# Tuning a minibinder against a DUF4351 protein

Our target is a DUF4351 domain-containing protein from Bacillota, and the sequence used may be just one domain of it. Its binding site is almost entirely helical, and mixes hydrophobic side chains with glutamates, glycines and other polar residues.

Here is the target: MDQLFQRFENQGIEKGEAIGIEKTLKEQLKVKLGTISSPLEEKLTTTSLEKLNVLTLNIFNINSEEDVLKIIC

And here is the starting minibinder, 93 residues long: SSPSERARQRLIRKIQRRIASLKFQRGVLQNNLRTYQQNLVEGRRGAREGPDPARGADDARKAKALVPITKDVIAHVNGRIALAQSFLAELKS

Predicted complex (target, then binder):
Amino acid sequence: MDQLFQRFENQGIEKGEAIGIEKTLKEQLKVKLGTISSPLEEKLTTTSLEKLNVLTLNIFNINSEEDVLKIIC
Amino acid sequence: SSPSERARQRLIRKIQRRIASLKFQRGVLQNNLRTYQQNLVEGRRGAREGPDPARGADDARKAKALVPITKDVIAHVNGRIALAQSFLAELKS
């Protein structure tokens, strides 16, 4: 039990999930907006998985960095 | 039930909730993929036959870039589901 629990925690399944989604959102935003600022890139890196999921749900309505900040801030 | 068994059941439920969350996220991503694929078709039609061919071409270009990006995230999420399911199977065996 303890070894299985420790293996689950060490794999960082939730963290790896957030990193994958964040990377893809950065690419989607670059396609939609042309470029994204360094402050926004940094903020996306520290954004929770829950907010990254909300951003994913709203990606079609994003027309500016301000729109992103309204969701993740 | 013993403290060990209660801990095991809590971990099983935690992993089950994580799998459900991953499957929900996959559903959202699959819907996005369908929309980008539709936008690609409609953008290409707009470029050929629409009132604003430059806008159609731009729409198609963006959709063409977004399709493989979205497929890659779906693949990542599928991998995480499979890993979590394998771990769950070990706990239940």
């Amino acid at each position: 039990m303890d070894q299985l629990f420790q293996r689950f925690e060490n794999q960082g399944i939730e963290k790896g999930e957030a990193i994958g989604i964040e990377k893809t959102l950065k690419e989607q935003l670059k396609v939609k907006l042309g470029t994204i600022s360094s402050p926004l890139e940094e903020k996306l890196t520290t954004t929770s998985l829950e907010k990254l999921n909300v951003l994913t749900l709203n990606i079609f309505n994003i027309n500016s960095e301000e729109d992103v900040l309204k969701i993740i801030c | 039930s013993s403290p060990s068994e209660r801990a095991r059941q809590r971990l099983i439920r935690k992993i089950q909730r994580r799998i459900a969350s991953l499957k929900f996220q996959r559903g959202v991503l699959q819907n996005n993929l369908r929309t980008y694929q539709q936008n690609l078709v409609e953008g290409r039609r707009g470029a050929r036959e629409g009132p604003d061919p430059a806008r159609g071409a731009d729409d198609a270009r963006k959709a063409k870039a977004l399709v493989p990006i979205t497929k890659d995230v779906i693949a990542h999420v599928n991998g995480r589901i499979a890993l979590a399911q394998s771990f769950l199977a070990e706990l239940k065996s």

The binder laid two helices across the site, from target Met1 and Leu4 at one end to Val31 and Phe60 at the other. Each variant was made from, and compared with, the best design so far, which I'll call the working design. All structures and outcomes were computed, not measured by experiment.

## L11F

Let's begin on the binder's first helix, where Leu11 rested against target Phe5. The predicted verdict on L11F was that binding held steady.

The ring reached target Phe8 as well as Phe5, but leucine apparently served this patch well enough, and it stayed.

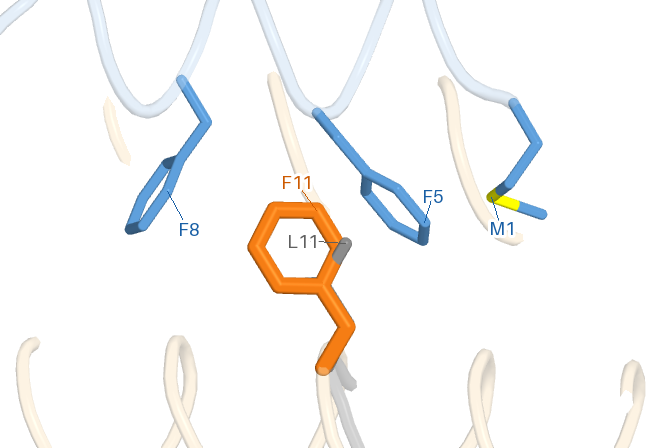
L11F beside target Met1, Phe5 and Phe8, with the old side chain gray, the new one orange and target residues blue. These views use one predicted model apiece and draw its polar contacts as dashes; the discussion ignores those that don't recur across predictions.

## K62I/L83K/F87Q

On the second helix, binder Lys62 touched target Val31, Leu83 touched target Gln11, and Phe87 lay against target Leu4, Arg7 and Phe8. With K62I/L83K/F87Q, predicted affinity declined from that of the working design.

The variant could not be placed reliably on the target. Making two hydrophobic residues polar may have cost packing, but we can't blame any one change.

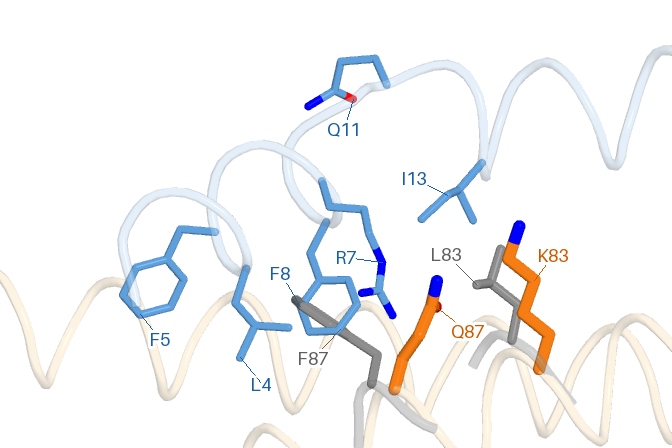
F87Q and L83K with target Leu4, Arg7, Phe8 and Gln11.

## R80H

Binder Arg80, also on the second helix, hydrogen-bonded to the backbone of target Gly12 and lay against Gly16. Per the model, R80H moved binding neither up nor down.

The pose was uncertain, so I can't say what histidine touched, and the tie deserves caution. Arginine stayed.

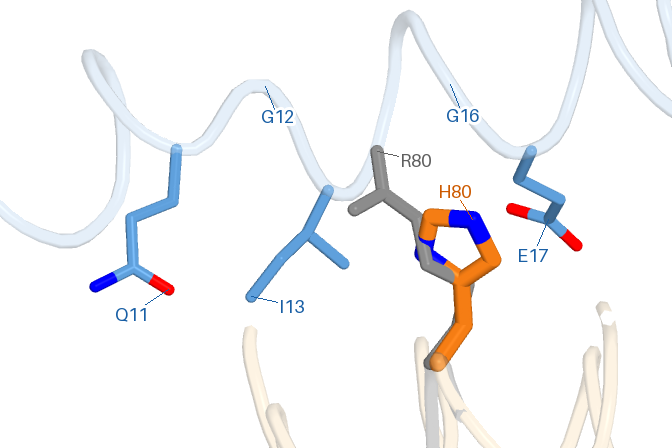
R80H near target Gly12, Ile13, Gly16 and Glu17.

## F87L

Now consider F87L, which replaced the binder ring lying against target Leu4, Arg7 and Phe8. Modelled binding was essentially unaffected by it.

Leucine kept only the contact with target Phe8, suggesting that a smaller hydrophobic group could suffice here. The change was not kept.

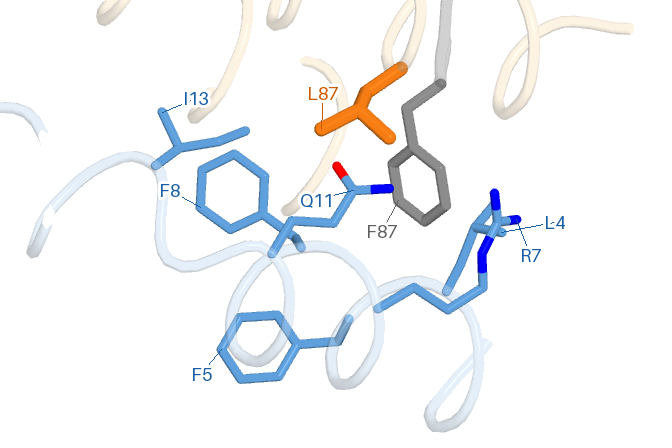
F87L with target Leu4, Arg7 and Phe8.

## R8M/K62D/E90D

Binder Arg8 touched target Met1, Lys62 touched target Val31, and Glu90 formed a salt bridge with target Arg7. In the presence of R8M/K62D/E90D, computed binding appeared diminished.

No reliable pose emerged. The shorter aspartate may have reached target Arg7 poorly, or losing positive charge may have suited this glutamate-bearing site badly; the changes were not separated.

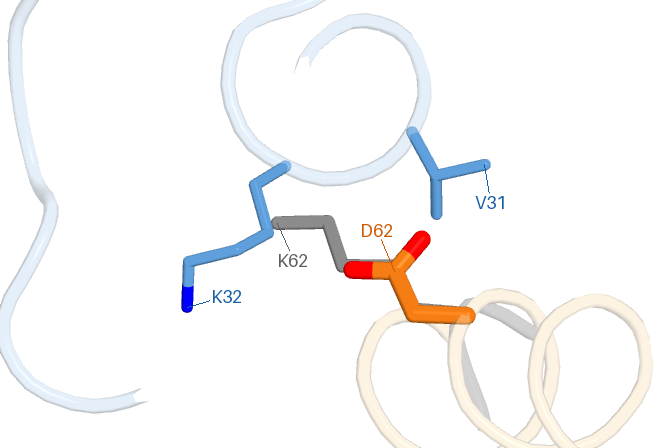
K62D near target Val31 and Lys32, with the variant laid onto the earlier design's pose.

## R18K

Back on the first helix, binder Arg18 formed salt bridges with target Glu14 and Glu17 and hydrogen-bonded to the backbone of Ile13. What R18K did to predicted binding was leave it much as it was.

Lysine still touched target Glu14 and paired with Glu17, so the positive charge may have been enough. Arginine remained.

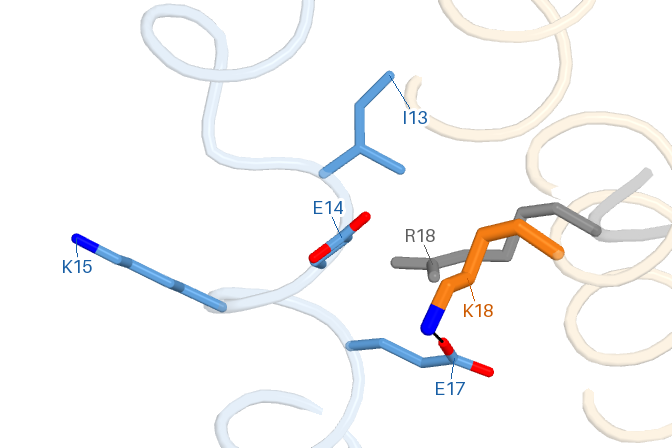
R18K with target Ile13, Glu14 and Glu17.

## L29F

Binder Leu29, further along that helix, had no consistent contact with the target. The computed verdict on L29F was greatly improved binding.

The ring settled against target Ile21, Thr24 and Thr56, probably filling space that leucine could not reach. Hydrogen bonds also appeared from binder Ser21 to target Glu17 and from binder Thr70 to target Gln28. This variant became the working design.

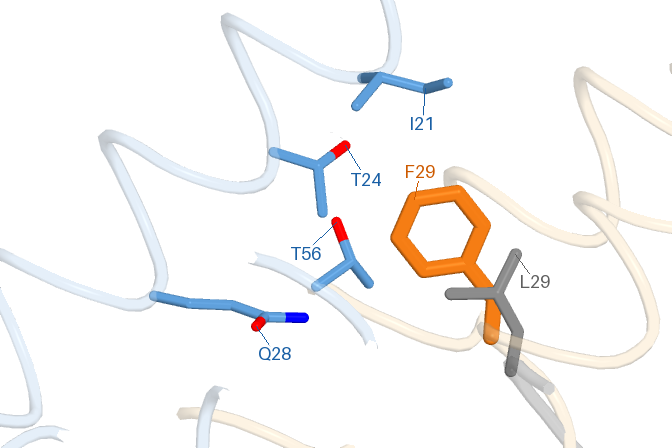
L29F among target Ile21, Thr24, Gln28 and Thr56.

## L22M/F24Y/I69V

Binder Leu22 leaned on target Glu17, Phe24 grazed target Asn53, and Ile69, on the second helix, met target Glu27. Expected affinity with L22M/F24Y/I69V showed no real departure from the working design.

Methionine added target Ile13, tyrosine brushed Leu57, and valine kept Glu27, while binder Thr70 lost its hydrogen bond. These conservative changes may have been individually neutral or may have cancelled out. None was carried forward.

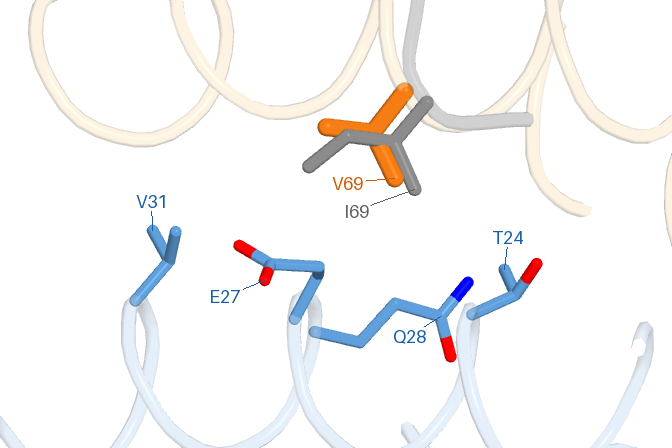
I69V with target Thr24, Glu27, Gln28 and Val31.

## R80L

In the working design, binder Arg80 now hydrogen-bonded to the backbone of target Gln11 and touched Ile13. Per the model, R80L moved binding sharply upward.

Leucine sat against target Ile13 and Glu17, although some contacts elsewhere disappeared, including binder Ser21's hydrogen bond. A compact nonpolar group plausibly cost less to bury here than arginine or the polar histidine tried earlier. R80L joined L29F in the working design.

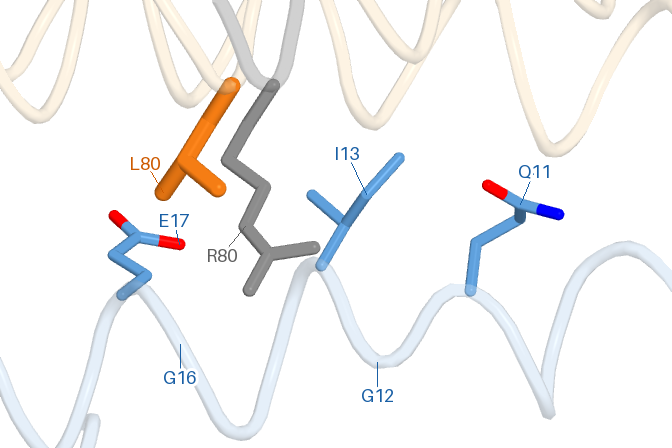
R80L near target Gln11, Ile13 and Glu17.

## K14H

Binder Lys14, on the first helix, lay against target Phe5 and formed a salt bridge with Glu9. When K14H was examined, predicted binding was largely unaffected.

Histidine touched target Phe8 instead, and binder Gln25 gained a hydrogen bond to target Asn53. The salt bridge seemed dispensable, but lysine stayed.

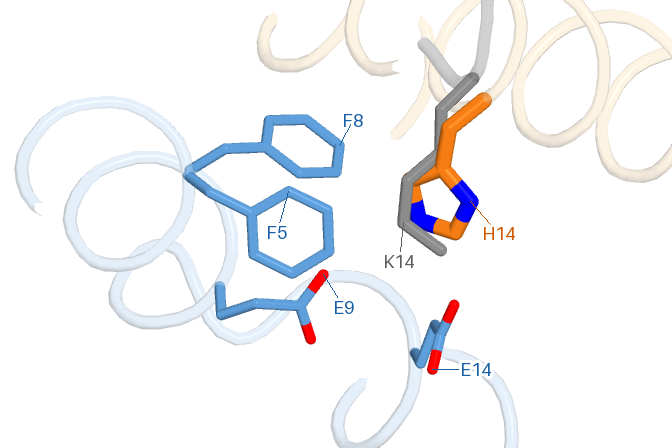
K14H with target Phe5, Phe8 and Glu9.

## V73L

Midway along the second helix, binder Val73 rested on target Thr24. In the presence of V73L, modelled binding appeared diminished.

Leucine touched target Ile21 as well as Thr24, so the contacts alone don't explain the decline. Perhaps the longer side chain crowded a spot that valine already fitted.

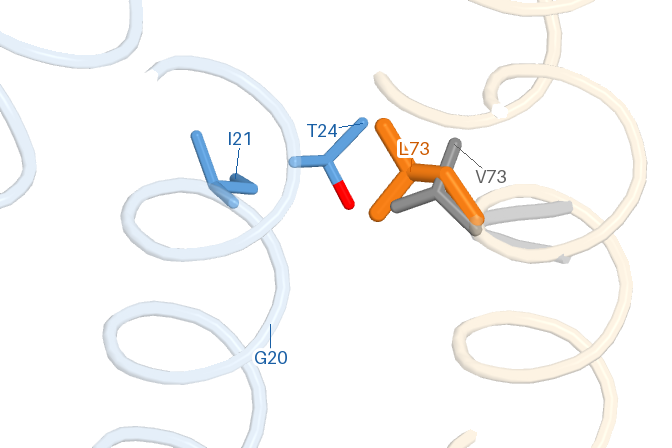
V73L beside target Gly20, Ile21 and Thr24.

## T35W

Binder Thr35, late in the first helix, touched target Phe60. What T35W did to computed binding was weaken it.

Tryptophan found no partner beyond target Phe60. Elsewhere, binder Gln25 and Thr70 gained hydrogen bonds, while binder Arg8 lost target Met1. Those shifts offer no clear explanation, though the bulky ring may have nudged the binder's seating. Threonine stayed.

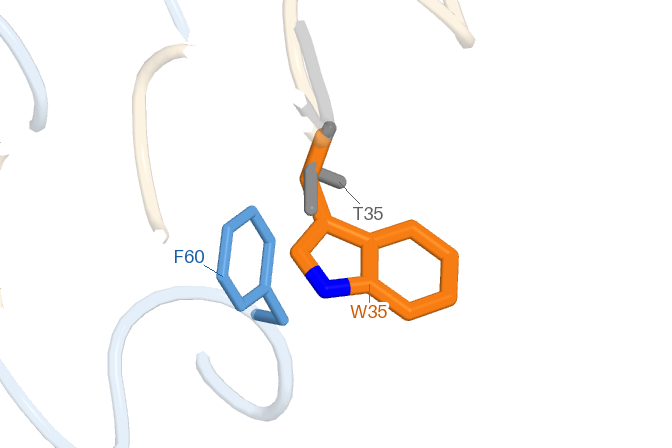
T35W beside target Phe60.

## K14Q

We return to binder Lys14, with its contact to target Phe5 and its salt bridge to Glu9. The predicted verdict on K14Q was steady binding.

Glutamine only skimmed those residues. As with histidine, removing the salt bridge seemed to cost little, as is common for exposed charge pairs. The working design stood.

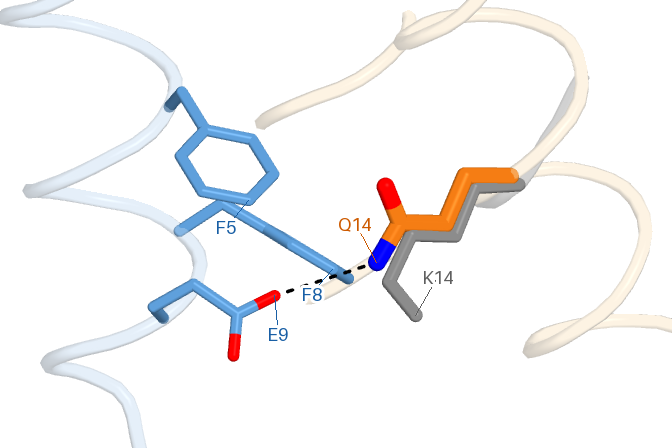
K14Q with target Phe5, Phe8 and Glu9.

## V28L

Binder Val28, next to Phe29 on the first helix, touched target Leu57. With V28L, predicted affinity improved over the working design.

Leucine spanned target Asn53, Thr56 and Leu57. Binder Phe24 also met target Asn53, and binder Ser21 and Gln25 hydrogen-bonded to target Glu17. With these particular neighbours, the longer side chain may have seated the helix better. The change was carried forward.

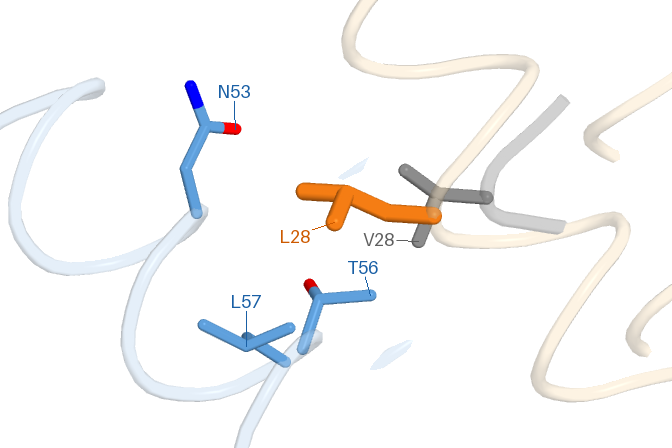
V28L against target Asn53, Thr56 and Leu57.

## Q25S/N32Q/L91A

Binder Gln25 hydrogen-bonded to target Glu17 and touched Ile21 and Leu49. Binder Asn32 bonded to the backbone of target Thr56, and Leu91, near the end of the second helix, touched target Leu4. Per the model, Q25S/N32Q/L91A moved binding upward.

Serine hydrogen-bonded to target Glu17 and Asn53. The new glutamine kept the backbone bond, added a hydrogen bond to target Gln28 and reached Ile59 and Phe60, while alanine scarcely met Leu4. Losses elsewhere included binder Arg18's salt bridge to target Glu17. Glutamine's longer reach is a tempting explanation, but no change was tested alone. All three entered the working design.

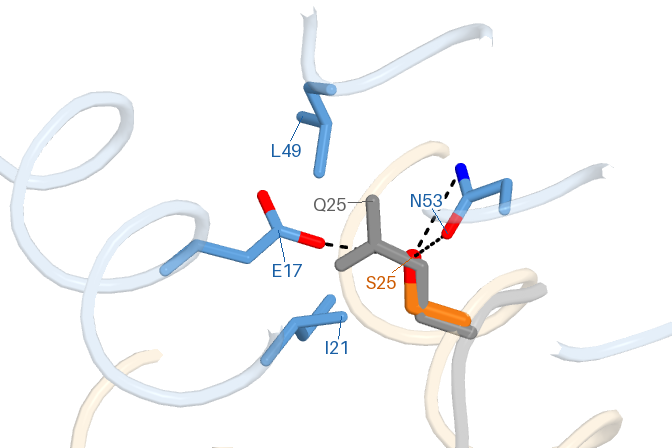
Q25S among target Glu17, Ile21, Leu49 and Asn53.

## L28V

Here L28V was examined, restoring valine where binder Leu28 touched target Asn53, Thr56 and Leu57. Predicted binding was about the same.

Valine held target Thr56 and Leu57, while binder Ser25 lost its bond to target Asn53. Leucine's earlier advantage may therefore have depended on neighbours that had since changed. Leucine stayed.

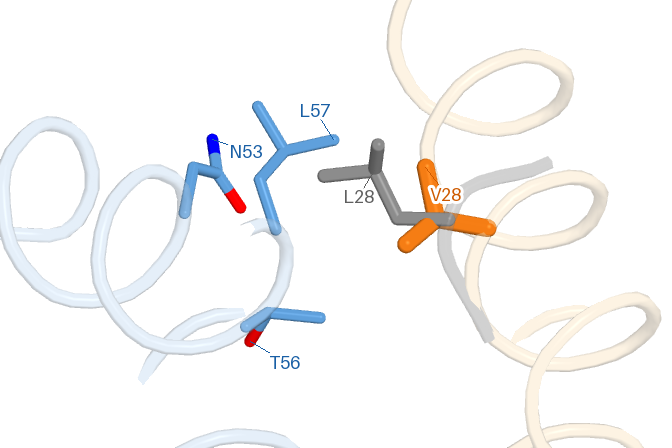
L28V against target Asn53, Thr56 and Leu57.

## Q25S/V28L/L29F/N32Q/R80L/L91A together

The best design overall carried these six changes, and was predicted to bind far better than the start, with a confidently modelled interface.

Here is its sequence: SSPSERARQRLIRKIQRRIASLKFSRGLFQNQLRTYQQNLVEGRRGAREGPDPARGADDARKAKALVPITKDVIAHVNGLIALAQSFLAEAKS

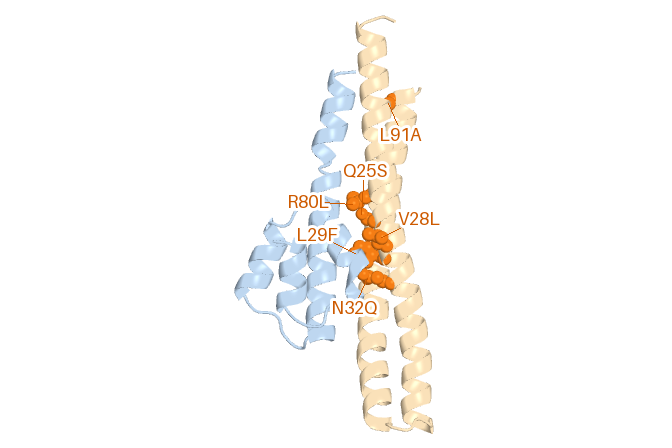
The whole final complex, with the target pale blue, the binder pale orange and side chains that differ from the start as orange spheres.

So what does this target want from a binder? Above all, the predictions favor an aromatic ring at binder position 29, against target Ile21, Thr24 and Thr56, and a nonpolar leucine at position 80, near target Ile13 and Glu17. Around that ring they favor an aliphatic residue at binder position 28 and, tested only together with Ala91, a small hydrogen-bonding residue at 25 and a longer amide at 32.

Toward target Phe5 and Phe8, they accept either leucine or phenylalanine at binder positions 11 and 87. They accept arginine or lysine at position 18, facing the target's glutamates, and don't require a salt bridge from position 14.

They disfavor enlarging binder Val73 to leucine or Thr35 to tryptophan. Less certainly, since the changes came in groups, they disfavor polar residues at 83 and 87 and a shift toward negative charge at 8 and 62. In these models, a larger side chain helped most where the old one had fallen short of the target, and an added contact alone was no guarantee of a gain.